# Designing a minibinder against an SCP2 domain-containing protein

The target is an SCP2 domain-containing protein from Candidatus Lokiarchaeota archaeon.

Target sequence: MNLTCTDCRKEIETLPLQCAHSININSETNQWECYMENCGNISINEFVCESCCTNRNIMKLSKTIERLSLENEEFKEELTFFKKNVVQTKITNSDFKFWTEFGNGVYLCGKGVKDNPSVIFTCPQKTMDLILEGKLEPFDEFFNGNLKIDGDLQYALVIFDLIKLALEITKETGGV

Starting binder sequence: GRPVIEIDLSDLGEDEESFNEAIESLENLRDLSDEVYEKTFIDALIDFLKRKRDNGQYKVPDLTIILTRQ

Predicted complex (target, then binder):
Amino acid sequence: MNLTCTDCRKEIETLPLQCAHSININSETNQWECYMENCGNISINEFVCESCCTNRNIMKLSKTIERLSLENEEFKEELTFFKKNVVQTKITNSDFKFWTEFGNGVYLCGKGVKDNPSVIFTCPQKTMDLILEGKLEPFDEFFNGNLKIDGDLQYALVIFDLIKLALEITKETGGV
Amino acid sequence: GRPVIEIDLSDLGEDEESFNEAIESLENLRDLSDEVYEKTFIDALIDFLKRKRDNGQYKVPDLTIILTRQ
């Protein structure tokens, strides 16, 4: 049986299982099941490959910051100190692209391409995922050559500071 | 924009002495800069080089970095 990624529709040649337990298909739920704690279910119709799962996490983290901009007064105030700008991000190891619009009280993000970015980031998906998780410093990744920055470095610095602030607020308040 | 600051790491030696000399040069450059974003960027680069030196990791990509003033 070949698993197909829900998002990119590519066939998965190997399944990276983290346990040695037996997996059985449940014909009523159409899911692969493991009965041990710390395992989960894999839906045949909802399996997402590692690359697409990472891209989903990038968007989840970005949307968390967007939600914070609507719900947290401290973060919203910080967004009023900058004119509206767009950062376009391009992932090197997939066709995934997303944009971030920030400033004038706004932090918005979306999949795809947005016109007239003031900054373009180019990096592997893992680099962007770990930056958004606060596990990599963006400047270090730039200096190591893992993150390419084209455009206005001043606005790159601004969005790095906004991400750091959002992570700090989320850690302190649980997201509000 | 003008003027610009150019930082060239393409000839950085792969040893502690070369890193110490580069760090000192960057500290002087930072002190001469009068823009906050330039100081912040130069500090981030200094911190990066110090961590590489302290970990014995003297291999960095060849970089030419241009900071422009708006």

Every structure and outcome here is a computer prediction, and none is a laboratory measurement.

Step 1. Two changes are made in the binder's second helix: Phe48 to Arg and Arg51 to Asn. Phe48 lies against the target's Asp140, Phe143 and Asn144, while Arg51 forms a salt bridge with that same aspartate. Predicted binding is greatly reduced, and the binder no longer has a reliable placement. Losing aromatic packing and an established charge pair together is a plausible cause, though their shares cannot be separated. The starting design stays.

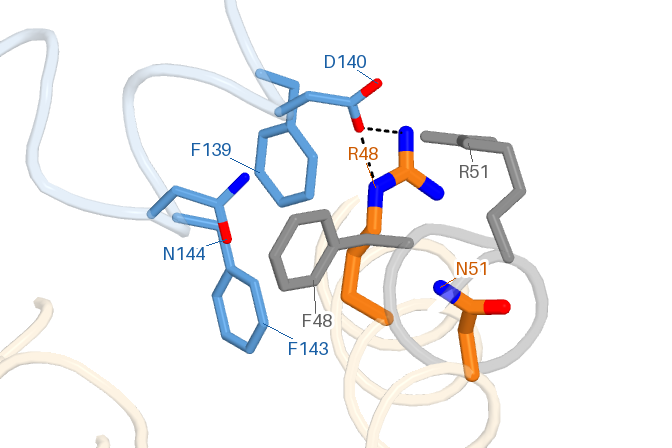
Phe48 to Arg and Arg51 to Asn near the target's Phe139, Asp140, Phe143 and Asn144, with old side chains in gray, new ones in orange and target residues in blue. Dashes in these pictures mark polar contacts in a single prediction; the discussion ignores those that don't recur across predictions.

Step 2. The change is Tyr37 to Trp, earlier in the same helix, where the tyrosine rests on the target's Gln154. This comes out ahead in the prediction. Trp37 keeps that contact and also reaches the target's Leu153, and the binder's Gln70 gains a hydrogen bond to the target's Asp152. The broader ring probably covers more nonpolar surface. This becomes the best design so far.

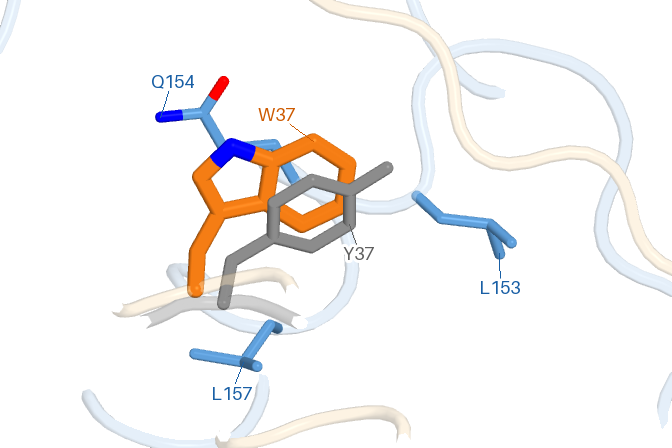
Tyr37 to Trp with the target's Leu153, Gln154 and Leu157.

Step 3. Next is Ala44 to Ile, in the middle of the second helix, where the alanine's methyl group touches the target's Phe143. The result is a large predicted gain. Ile44 meets both Phe139 and Phe143 of the target, likely filling space beside their rings that alanine leaves empty. The binder's Trp37 now reaches the target's Leu157, and its Leu63 the target's Phe142, while its Thr40 and Gln70 give up packing against the target's Leu157 and Asp152, respectively. Ile44 is carried forward with Trp37.

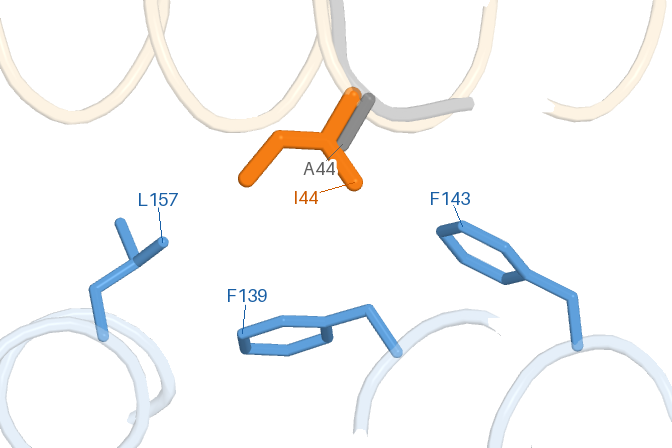
Ala44 to Ile with the target's Phe139, Phe143 and Leu157.

Step 4. The binder's Phe48 changes to Ile, replacing the ring that sits against the target's Asp140, Phe143 and Asn144. The variant is a much poorer predicted binder. Ile48 trades the target's Asn144 for its Phe139. The binder's Phe41, Ile44 and Leu45 all lose the target's Phe143, which the binder's Leu9 and Leu49 now touch instead. A shorter, branched side chain seems to upset the packing around this target ring, even though it is hydrophobic. Phe48 stays.

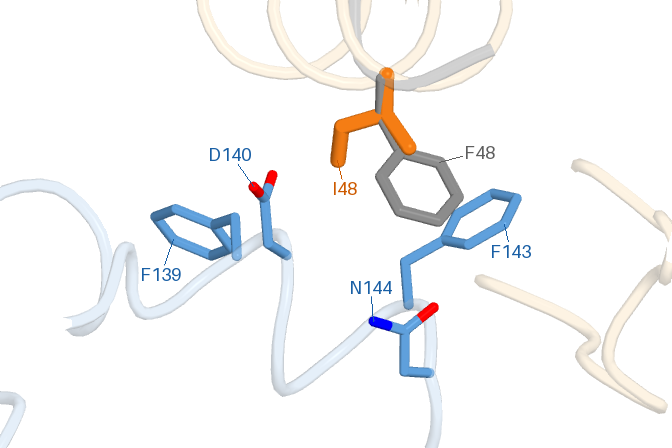
Phe48 to Ile with the target's Phe139, Asp140, Phe143 and Asn144.

Step 5. Thr40 to Tyr, in the second helix, is paired with Ile65 to Ser, in the second strand. Thr40 only grazes the target's Leu157, whereas Ile65 sits against its Phe142 and Phe143. Predicted binding is essentially unchanged. Tyr40 lies against the target's Leu157 and Asp161 and hydrogen bonds to the latter, while Ser65 makes no lasting contact. The binder shifts, bringing its Ile66 and Leu67 onto the target's Phe142 but breaking a hydrogen bond from its Lys52 to the target's Asn144. Gains and losses may cancel, and neither change is kept.

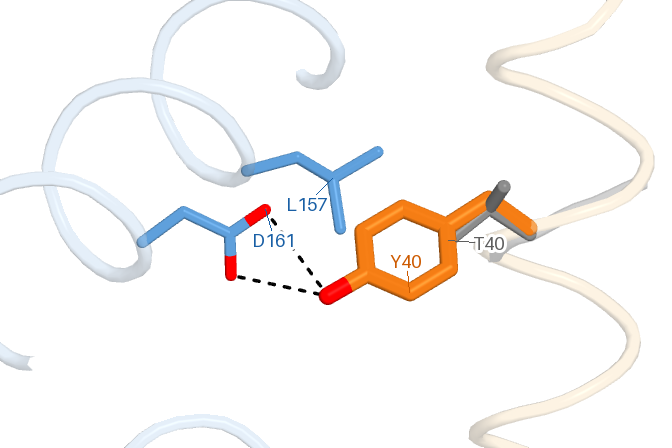
Thr40 to Tyr with the target's Leu157 and Asp161.

Step 6. Two binder loop residues change, Arg2 to Pro and Asp62 to Pro. Neither has a persistent contact with the target. Predicted binding is improved. The prolines do not engage the target either, so contacts do not explain the gain. Proline restricts the backbone, and at position 62 it might steady the loop between the binder's interface residues Pro61 and Leu63, but either change could be responsible. Both join the best design so far.

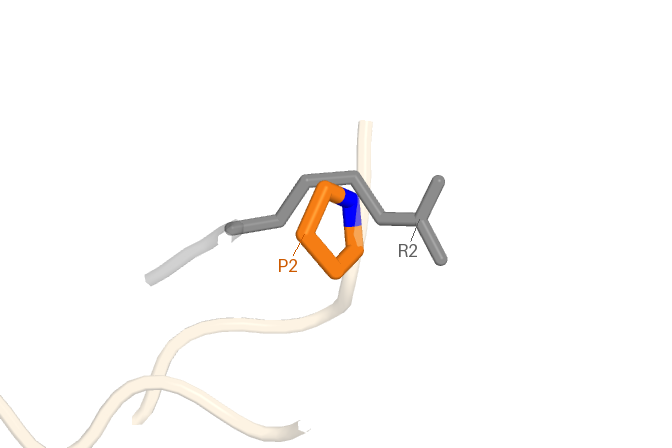
Arg2 to Pro, with no target residue near enough to be drawn.

Step 7. In the binder's first helix, Ser25 changes to Asp. The serine has no stable contact with the target. The change is predicted to be harmless, with no clear benefit. Asp25 also stays clear of the target, which probably explains why the added charge matters so little. Ser25 is retained.

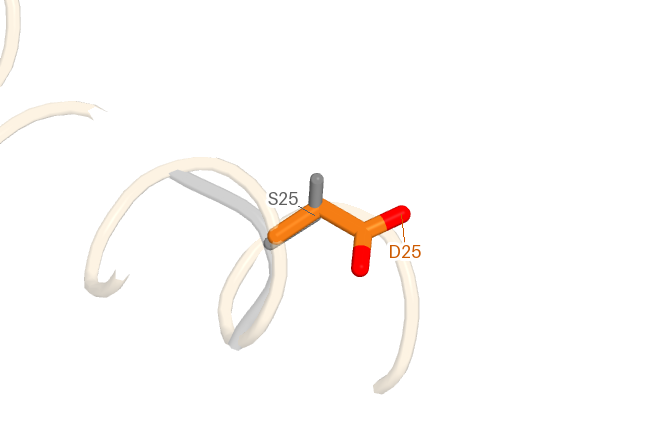
Ser25 to Asp, with no target residue within drawing range.

Step 8. Leu45 to Phe, in the second helix, accompanies Leu63 to Gln, in the loop before the second strand. Both leucines press on the target's Phe143. The pair comes out behind in the prediction. Phe45 still touches that ring, while Gln63 swaps packing for a hydrogen bond to the same residue's backbone. The bond may be poor compensation for lost nonpolar cover, or Phe45 may fit less well than leucine. Both leucines remain.

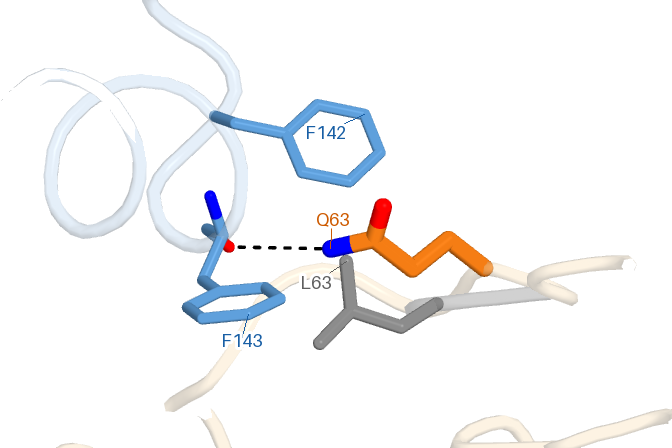
Leu63 to Gln with the target's Phe142 and Phe143.

Step 9. Within that binder loop, Lys59 changes to Tyr and Pro61 to Gly. Lys59 has no regular partner on the target, while Pro61 rests against the target's Asn144. A large predicted loss follows. Neither new residue holds a contact. Glycine removes the proline ring and frees the backbone, a likely cost, although this step cannot rule out a part for Tyr59. The variant is set aside.

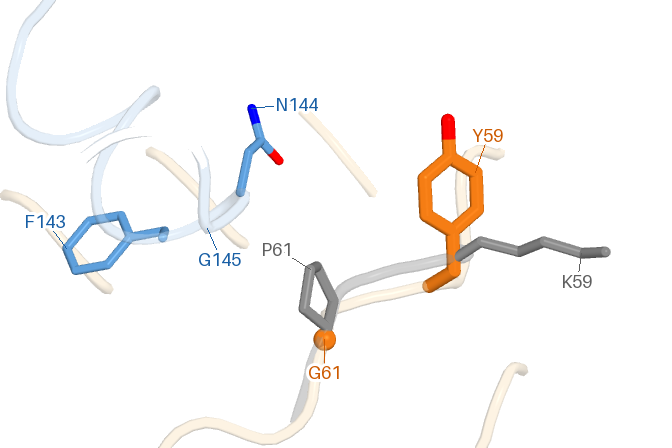
Pro61 to Gly and Lys59 to Tyr near the target's Phe143, Asn144 and Gly145.

Step 10. Here Pro61 to Gly is combined with Glu17 to Ala, in the first helix. The proline touches the target's Asn144, and the glutamate makes no sustained contact. Predicted binding is reduced, though less sharply than in step 9. Neither replacement engages the target. The binder's Lys52 also loses its hydrogen bond to the target's Asn144, and its Leu67 leaves the target's Leu153. Suspicion falls on the shared glycine, but the contacts do not explain the milder loss. Neither change is kept.

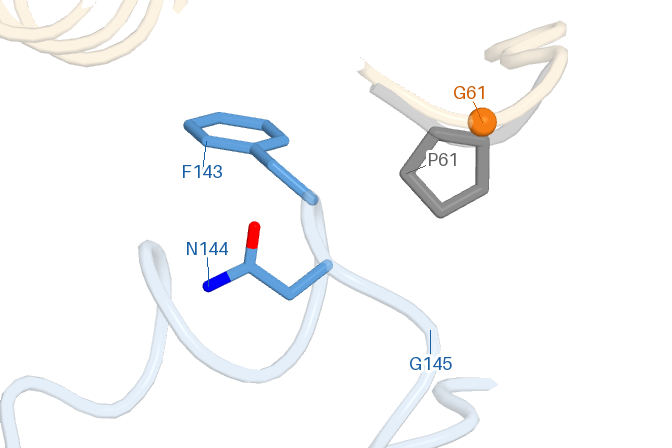
Pro61 to Gly with the target's Phe143, Asn144 and Gly145.

Step 11. Pro61 to Gly now comes with Ile66 to Thr, in the second strand. Pro61 sits on the target's Asn144, and Ile66 just brushes its Leu153. The combination is predicted to be very harmful. The binder's position is too uncertain for new contacts to be read. A looser loop could be the cause, perhaps compounded by a more polar strand. The best design so far stands.

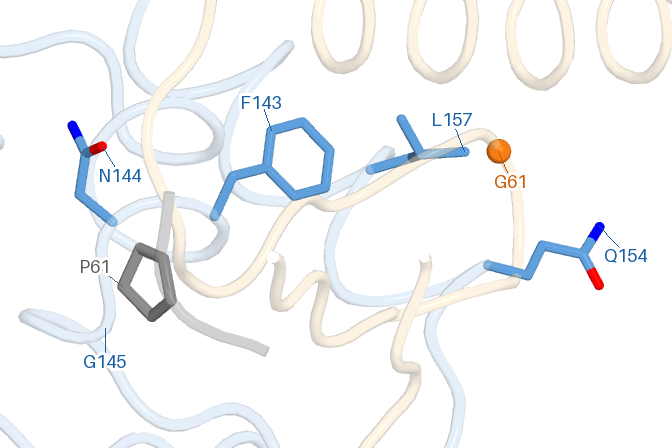
Pro61 to Gly, with the variant overlaid on the earlier design's pose, near the target's Phe143, Asn144, Gly145, Gln154 and Leu157.

Step 12. The binder's Pro61 changes to Gly on its own, removing the ring that meets the target's Asn144. This falls far behind in the prediction, again without a trustworthy placement. The glycine alone is therefore enough for a large predicted loss, and could account for steps 9 to 11. Proline probably serves both as a contact and as a brace for the loop, and it stays.

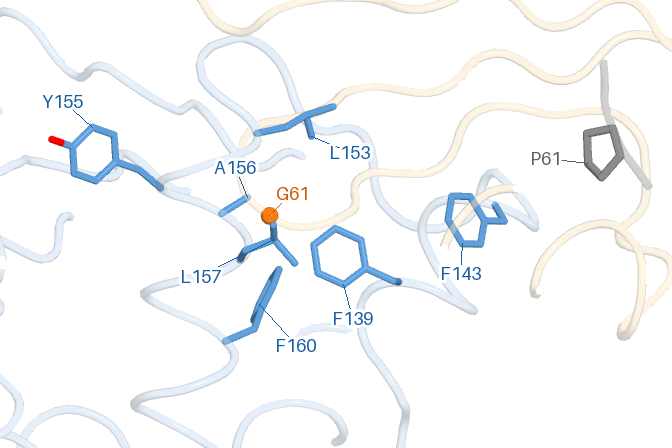
Pro61 to Gly, superimposed on the earlier design's pose, with target residues including Phe139, Phe143, Leu153 and Leu157.

Step 13. The binder's last residue, Gln70, changes to Asn. The glutamine hydrogen bonds to Asp152 in a target loop. Predicted binding stays about level. Asn70 makes the same bond, suggesting that a flexible chain end can deliver an amide on either length of side chain. Gln70 is retained.

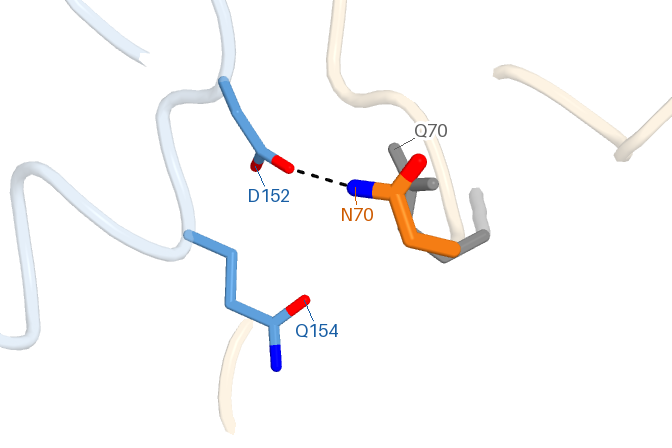
Gln70 to Asn with the target's Asp152 and Gln154.

Step 14. The change is Trp37 to Gln, in the second helix, where the tryptophan spans the target's Leu153, Gln154 and Leu157. Predicted binding is strongly reduced. Gln37 still touches the target's Gln154 and Leu157 but misses its Leu153, and the hydrogen bond from the binder's Lys52 to the target's Asn144 disappears. A slim polar side chain is probably poor cover for the leucines. Trp37 stays.

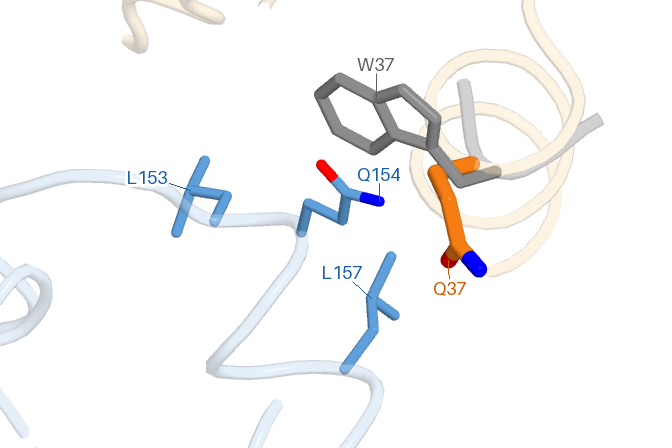
Trp37 to Gln with the target's Leu153, Gln154 and Leu157.

Step 15. Phe48 to Ile is tried again, now in the design carrying Pro2 and Pro62. Phe48 still lies against the target's Asp140, Phe143 and Asn144. The outcome is a large predicted loss. Ile48 makes the same contacts as in step 4, and this time the binder's Phe41, Ile44 and Ile65 lose the target's Phe143. The repeat supports the idea that the phenylalanine's shape organizes the surrounding packing, and it is kept.

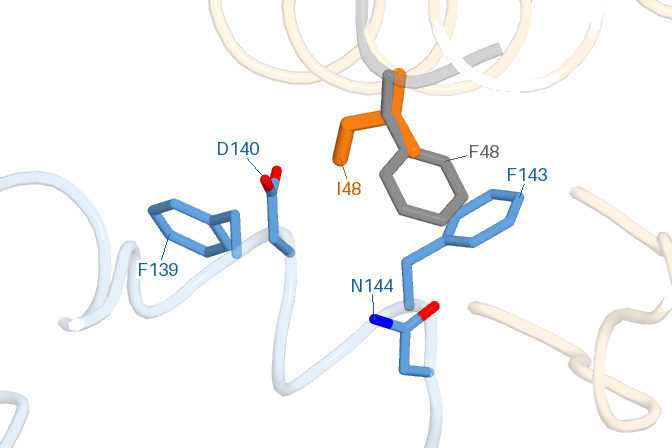
Phe48 to Ile beside the target's Phe139, Asp140, Phe143 and Asn144.

Step 16. Val60 changes to Trp, in the binder loop next to Pro61. The valine makes only glancing contact with the target's Phe143. The variant is a poorer predicted binder. Trp60 does settle against that ring, so the contacts alone do not explain the loss. Its bulk may strain the loop or crowd an already well-covered spot. Val60 remains.

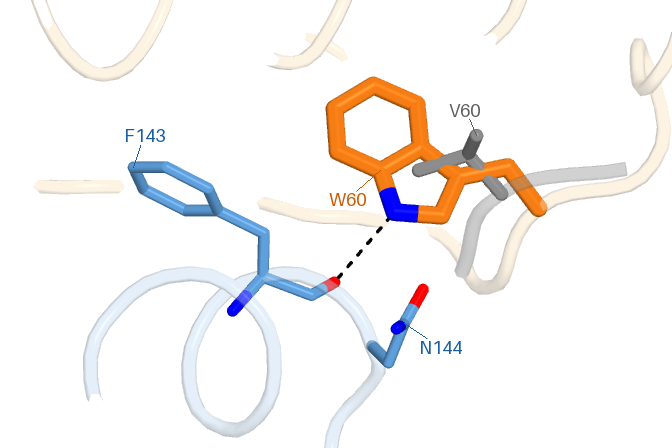
Val60 to Trp with the target's Phe143 and Asn144.

Step 17. Leu45 to Val and Leu63 to Val shorten a helix residue and a loop residue that both lean on the target's Phe143. Together they are predicted to be highly harmful. Val45 keeps the contact, Val63 loses it, and the binder's Lys52 no longer hydrogen bonds to the target's Asn144. Valine may lack the reach needed at position 63, and it also suits a helix less well at 45. As in step 8, neither position can be singled out, and the leucines stay.

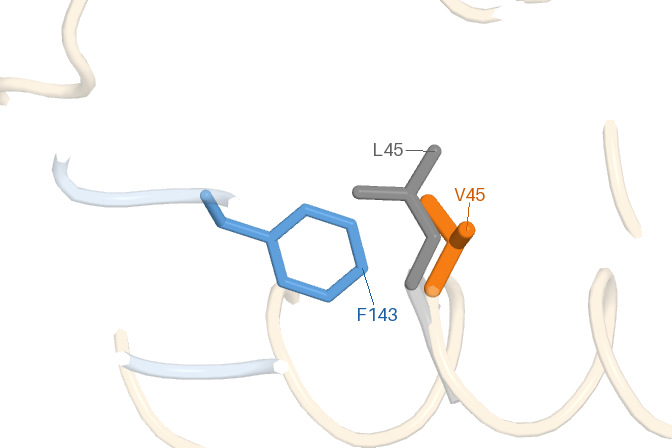
Leu45 to Val with the target's Phe143.

Step 18. The binder's Trp37 changes to Arg, replacing the ring over the target's Leu153, Gln154 and Leu157. This gives a predicted loss, smaller than with glutamine. Arg37 keeps the target's Gln154 and Leu157 and extends to its Phe82 and Val158, while the binder's Thr40 regains the target's Leu157. Arginine's long chain may recover some packing, but like tyrosine and glutamine it misses the target's Leu153. Trp37 is kept.

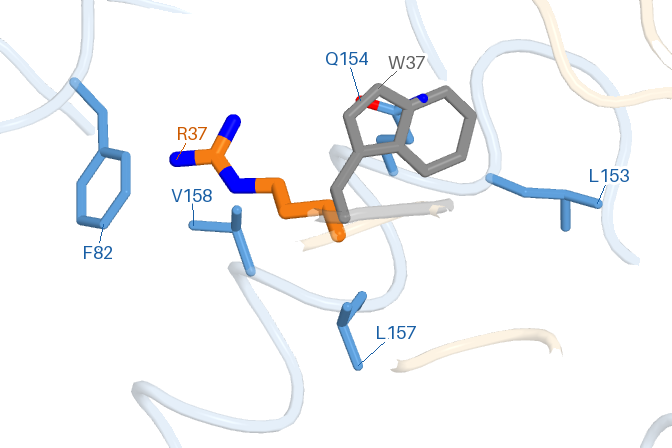
Trp37 to Arg with the target's Phe82, Leu153, Gln154, Leu157 and Val158.

The best design overall comes from step 6 and carries Tyr37 to Trp, Ala44 to Ile, Arg2 to Pro and Asp62 to Pro. It is a much better predicted binder than the starting design, and its interface is modelled with confidence.

Final binder sequence: GPPVIEIDLSDLGEDEESFNEAIESLENLRDLSDEVWEKTFIDILIDFLKRKRDNGQYKVPPLTIILTRQ

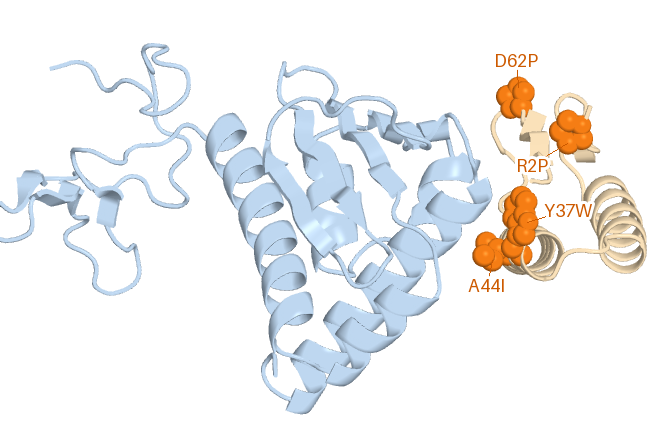
The whole final complex, with the target in pale blue, the binder in pale orange and the side chains that differ from the start as orange spheres.

The predictions favor close-fitting hydrophobic cover for the target's Phe139, Phe142 and especially Phe143. The binder supplies it through Phe41, Ile44, Leu45 and Phe48 on the second helix, joined by Leu63 and Ile65. Shape matters: isoleucine does much better than alanine at 44, yet much worse than phenylalanine at 48. Over the target's Leu153, Gln154 and Leu157, the predictions favor a broad aromatic side chain at binder position 37, with tryptophan the best of those tried.

Around this core, the favored design pairs its Arg51 with the target's Asp140, its Lys52 with the target's Asn144, and an amide at position 70 with the target's Asp152. The first two pairings are never tested alone, while the last accepts glutamine or asparagine. The predictions also favor Pro61 against the target's Asn144, and prolines at binder positions 2 and 62 taken together. They weigh against glycine at 61, tryptophan at 60, glutamine or arginine at 37, and the paired replacements tried for the leucines at 45 and 63. On this target, an added contact or hydrogen bond does not by itself bring a predicted gain.